Q: What are the starting sequences?

A: The target is large ribosomal subunit protein uL29 from Candidatus Uhrbacteria: MDANTLRTKSREILAQDLKEAQARLKELRFKLSSNQLKDVRELRELKRGIARINTILAQTSKDEAGTSV

The starting nanobody, numbered sequentially rather than by an antibody scheme, is: QVQLVETGGGLVQAGGSLRLSCATSGFLSSAPSVGWYRQAPGKERELVASIYGLGLTIYADSVKGRFTISRDNAKNTISLEMNSLKPDDTAVYYCNIRLRSNPGQDNWGQGTQVTVSS

Predicted structure:
């Protein structure tokens, strides 16, 4: 049920989710570079979530992504 | 300013379940991210679960398949359903909310203790 709802509404919703996740990733990377991030597991899990969204988005725009040599 | 209050912690035997709740003073529907974190004595605070935007859920590997994060924007509540609890889950659990009005600023509750006995 949730997966079907996401597919039918989903590019705009996924793009918003991606935007929010990427903003947090930038913050965590800044904290890491300034030695303020003591547990990097959040960074790892967030990267994995972003990759999942990007995979879903690439599948919906695969015609555009297939132009490389 | 948003205030966060965690409830639902307690003592439970291994294999048991708890459901944590985080009541917010408002603004949950406009929050770009919400989450649950935990801190055991002598350890750093670590991610347990987060929701970004409208539906991206992230879980720590150690809790995947056992814990479920949710939010109810109408009730201004963030929840964590915890099943198959293990002694290693013993920690103070904190809810967290970030708001667009204060980007980069985390808002934390006071925490609720979860203790899992073997």

Q: Where is the site?

A: It covers helical target residues from I13 to E27 and R41 to I53, plus loop residues K38 and D39. The nanobody meets it with its CDR loops and framework. All structures and binding outcomes here come from computation, not experiment.

Q: What does L54Y do in the binder's CDR2?

A: Predicted binding is reduced. L54 packs against target I13 and makes a backbone hydrogen bond to target D17. The tyrosine candidate has no reliable pose, so crowding by the ring is only a guess. The starting design remains the incumbent.

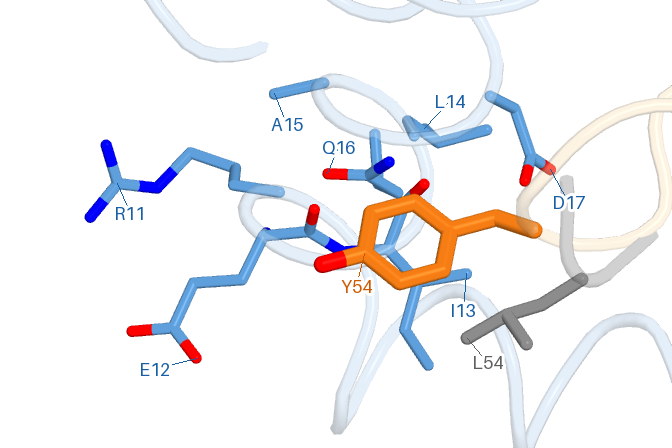
L54Y overlaid on the earlier pose near target I13 and D17, with the old side chain gray, the new one orange and the target blue. Dashes in these pictures mark polar contacts in a single prediction; only those that persist from model to model count as bonds in the text.

Q: What about Y52F with L56M, both in CDR2?

A: The modelled interface improves, and this candidate becomes the incumbent. F52 gives up tyrosine's hydrogen bond to target E42 but still lies against target E20, A21, R24 and L46. M56 keeps leucine's contacts with target D17, G49 and I53 and adds A21 and I50, while binder I58 gains target L46. Flexible methionine may fit between the helices better, though neither mutation can be credited alone.

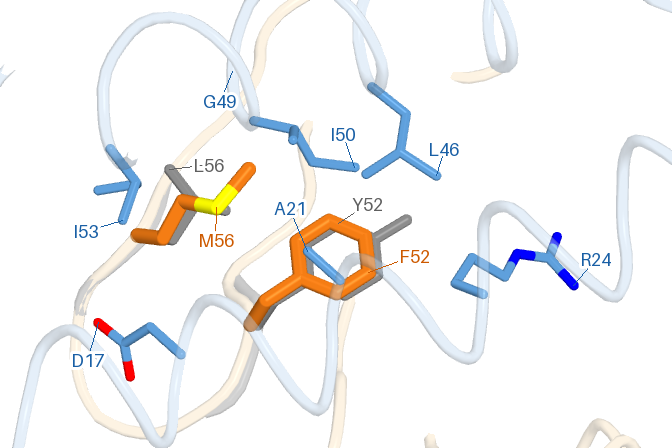
Y52F and L56M among target A21, R24, L46, I50 and I53.

Q: And T57G in CDR2 with R98K in CDR3?

A: Predicted binding is greatly reduced. In the incumbent, T57 makes a backbone hydrogen bond to target R52, and R98 rests against target R24 despite their like charges. No trustworthy pose emerges. Glycine may loosen the loop, or lysine may poorly replace arginine's flat end group.

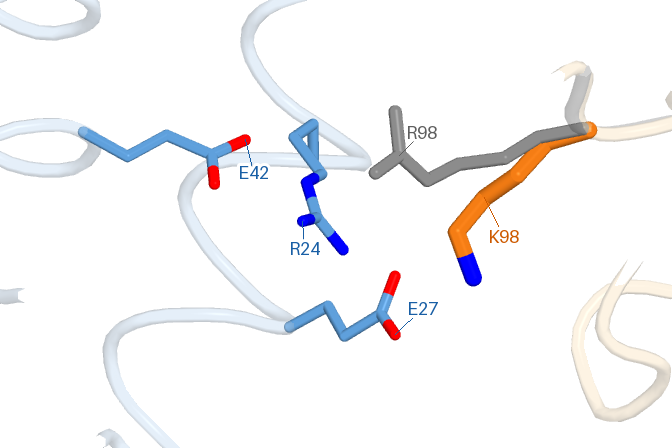
R98K overlaid on the earlier pose near target R24, E27 and E42.

Q: How does G53L fare in CDR2?

A: The modelled interface deteriorates. G53 only grazes target D17 and E20, whereas L53 makes a backbone hydrogen bond to D17. Binder F52 and L54 gain packing on D17, and L54 on target Q16, but M56 loses target I50. The added bulk may shift the loop, although the contacts do not clearly explain the decline.

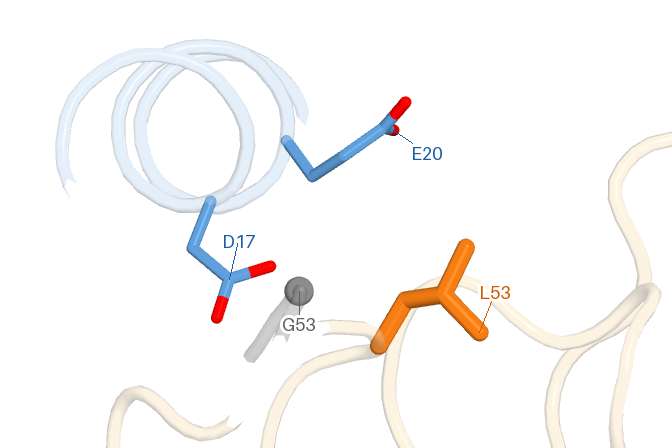
G53L beside target D17 and E20.

Q: What happens with F52L?

A: Predicted binding is reduced, and the nanobody docks differently. L52 touches target D17 and E20, losing phenylalanine's contacts with A21, R24 and L46. The broad ring probably spans the two helices in a way leucine cannot.

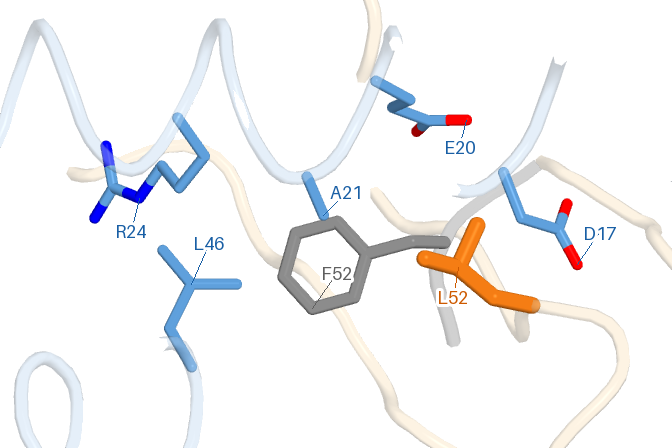
F52L with target D17, E20, A21, R24 and L46.

Q: What about G104P in CDR3?

A: Predicted binding is essentially unchanged, so the incumbent stays. Glycine and proline both just brush target E27, suggesting that this position contributes little directly.

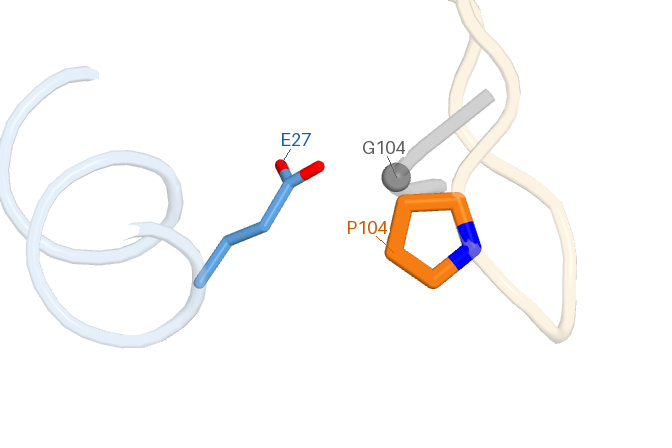
G104P near target E27.

Q: And M56L with I58V?

A: The modelled interface deteriorates. L56 keeps its contacts with target D17, G49 and I53 but loses A21 and I50. The shorter V58 still meets target E45 but no longer reaches L46. Thinner hydrophobic packing is the likely cause, with each mutation's share unknown.

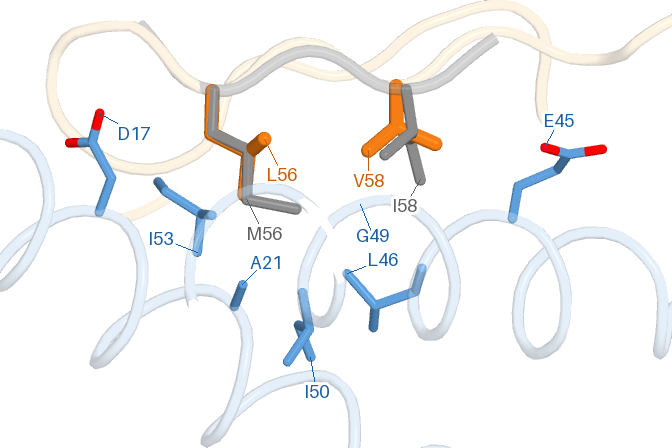
M56L and I58V near target A21, E45, L46 and I50.

Q: What do M56H and I58H do together?

A: Predicted binding is sharply reduced, with no dependable pose. M56 and I58 cover a largely nonpolar patch that includes target A21, L46, I50 and I53. Rigid, polar histidine rings plausibly suit it poorly.

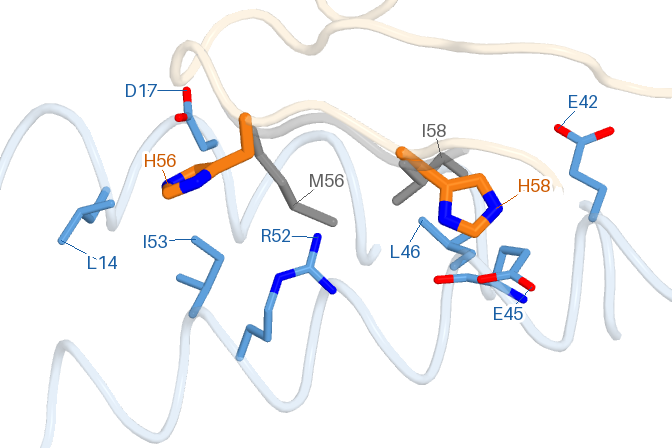
M56H and I58H overlaid on the earlier pose near target D17, E45, L46 and I53.

Q: How about F52Y with R100F in CDR3?

A: The modelled interface deteriorates badly, leaving the pose uncertain. Phenylalanine cannot form R100's salt bridge to target E20, and tyrosine returns a hydroxyl to the ring lying against target R24 and L46. The starting design accommodates Y52, which casts suspicion on R100F without isolating it.

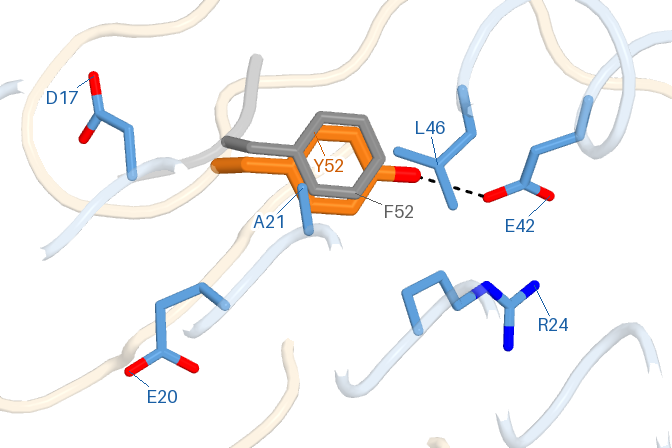
F52Y among target E20, A21, R24, E42 and L46.

Q: What does F52K do?

A: Predicted binding is heavily reduced, and no convincing pose is found. Although acidic target residues are nearby, lysine probably cannot replace the ring's packing on target A21 and L46, and target R24 may repel it.

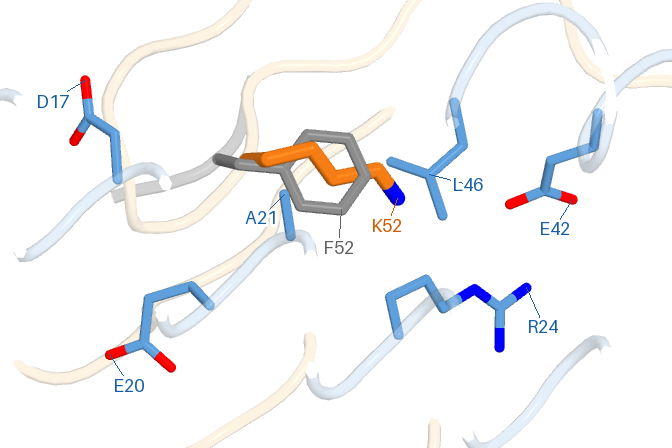
F52K overlaid on the earlier pose near target E20, A21, R24 and L46.

Q: And L54Y with R98Q?

A: The modelled interface deteriorates severely, with no reliable pose. The mutations replace the leucine on target I13 and the arginine on target R24. L54Y is unfavorable alone in the starting design, so glutamine need not account for the whole loss.

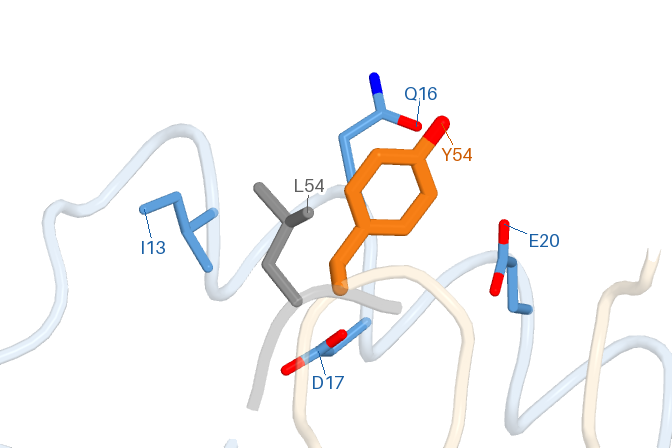
L54Y near target I13, Q16, D17 and E20.

Q: What about D106N in CDR3?

A: Predicted binding is greatly reduced, and the pose becomes uncertain. D106 makes only glancing contact with target R24 and K31, which hardly explains so large an effect. Its negative charge may complement those residues at a distance or help shape CDR3.

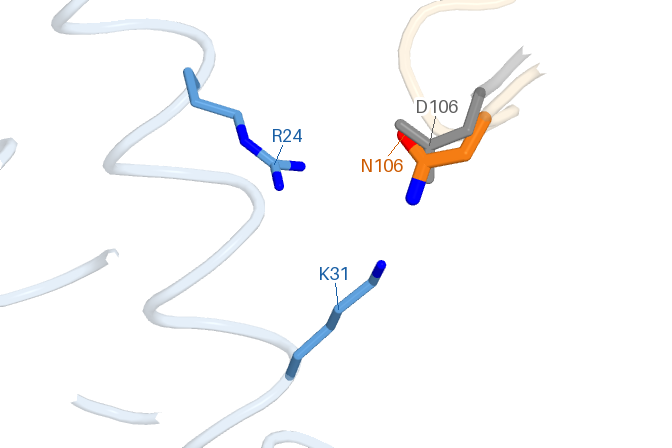
D106N near target R24 and K31.

Q: How does G55S fare in CDR2?

A: Predicted binding is improved, making this the incumbent. S55 keeps glycine's backbone hydrogen bond to target D17 and adds another through its side chain. Nearby, binder R100 gains packing on target E20 as binder P32 loses it. A small hydroxyl donor seems well matched to D17's carboxylate.

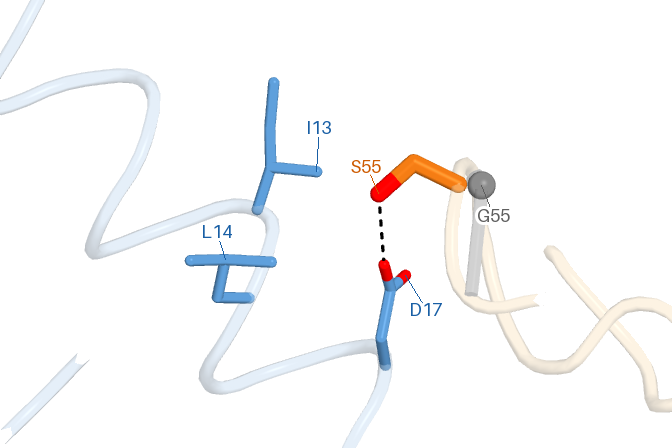
G55S beside target I13, L14 and D17.

Q: What about P32S in CDR1 with L54T?

A: The modelled interface improves, and both mutations join the incumbent. Where proline scarcely reaches target E20, S32 hydrogen-bonds to it, although binder R100 loses its salt bridge there. T54 preserves leucine's packing on target I13 and backbone bond to D17. The new hydrogen bond may help, but the two effects cannot be separated.

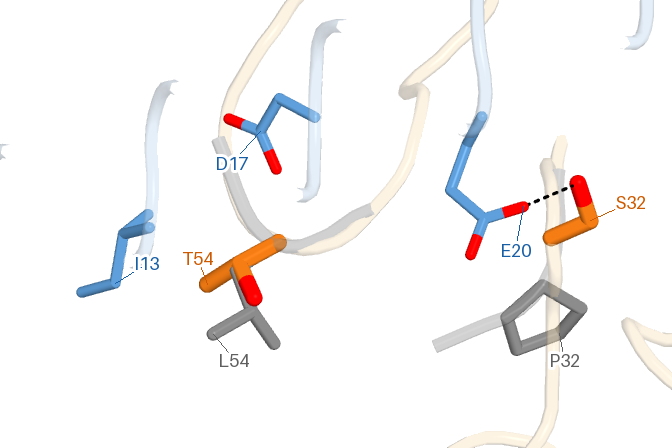
P32S and L54T near target I13, D17 and E20.

Q: And I58H alone?

A: Predicted binding is sharply reduced, with no credible pose. I58 packs against target E45 and L46, and a polar ring apparently cannot substitute. This mutation could by itself explain the earlier double-histidine result.

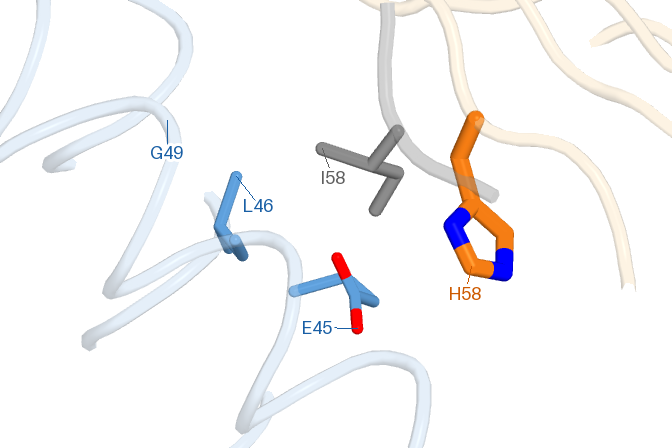
I58H near target E45, L46 and G49.

Q: What happens with S32N and S55P?

A: The modelled interface deteriorates badly, and no pose can be trusted. Proline has neither a hydroxyl nor a backbone NH to offer target D17. The longer asparagine may also miss serine's bond to target E20. Either could be responsible.

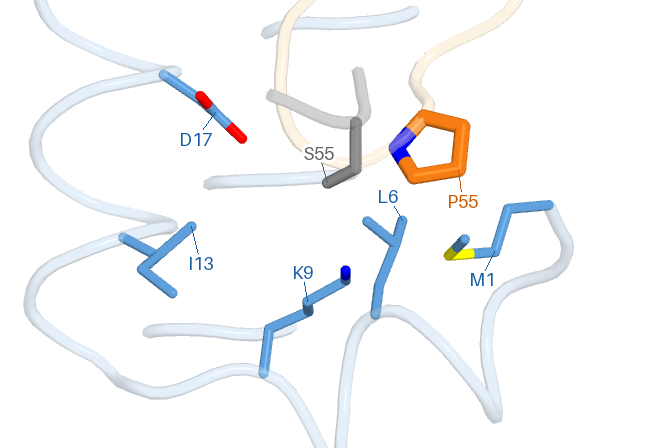
S55P near target K9, I13 and D17.

Q: What about I58V with R98Y?

A: Predicted binding is greatly reduced. V58 again loses target L46, while Y98 keeps packing on target R24 and adds packing and a hydrogen bond with E27. Binder Y37 gains a hydrogen bond to R24 and binder S32 packs on target E20, but binder F52 and R100 lose their packing on E20. Binder K64 loses its salt bridge to target E45, and R100 nears the like-charged target K19. These disruptions seem to outweigh the gains.

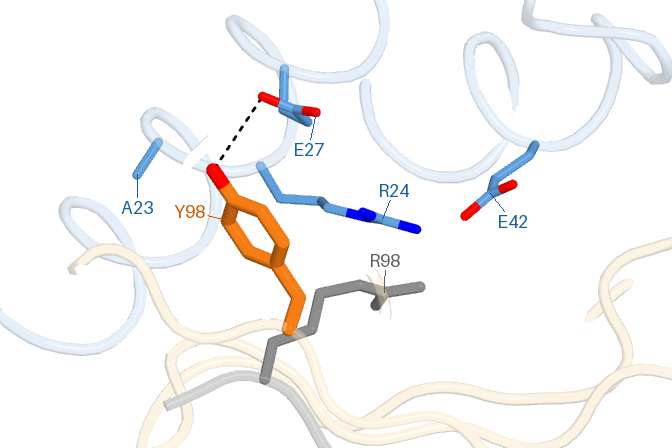
R98Y near target A23, R24, E27 and E42.

Q: Which design is best overall?

A: The incumbent carrying P32S, Y52F, L54T, G55S and L56M has a confidently modelled interface and greatly improved predicted binding over the start. Its sequence is: QVQLVETGGGLVQAGGSLRLSCATSGFLSSASSVGWYRQAPGKERELVASIFGTSMTIYADSVKGRFTISRDNAKNTISLEMNSLKPDDTAVYYCNIRLRSNPGQDNWGQGTQVTVSS

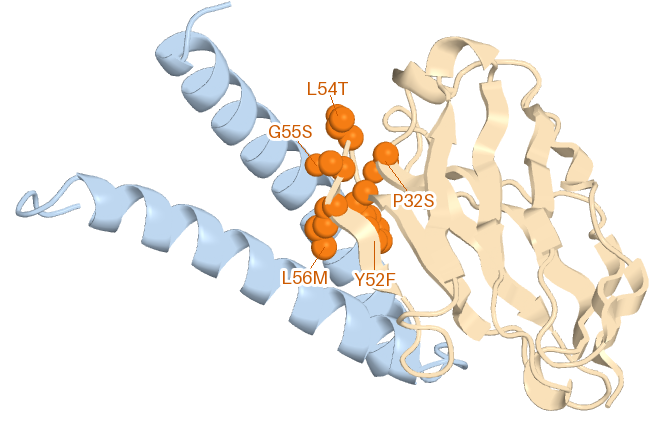
The final complex, with the target pale blue, the binder pale orange and the side chains that differ from the start as orange spheres.

Q: What does this target want from a binder?

A: The predictions favor a hydrophobic CDR2 core: aromatic F52 across target A21, R24 and L46, flexible M56 reaching target I50 and I53, and I58 on target L46. Beside it they favor small hydroxyl side chains, with S55 bonding to target D17, S32 to target E20, and T54 resting on target I13.

The framework supplies contacts that no mutation tests: binder Y37 and L47 meet target E42, and binder E46, D61 and K64 form salt bridges with target R41, R48 and E45, respectively. In CDR3, the predictions favor keeping D106 and, less certainly, R98 and R100, which change only alongside other mutations.

They disfavor leucine or lysine at binder position 52, leucine at 53, tyrosine at 54 and histidine at 58. Valine at 58 and proline at 55 are also suspect, though each appears only in paired mutations.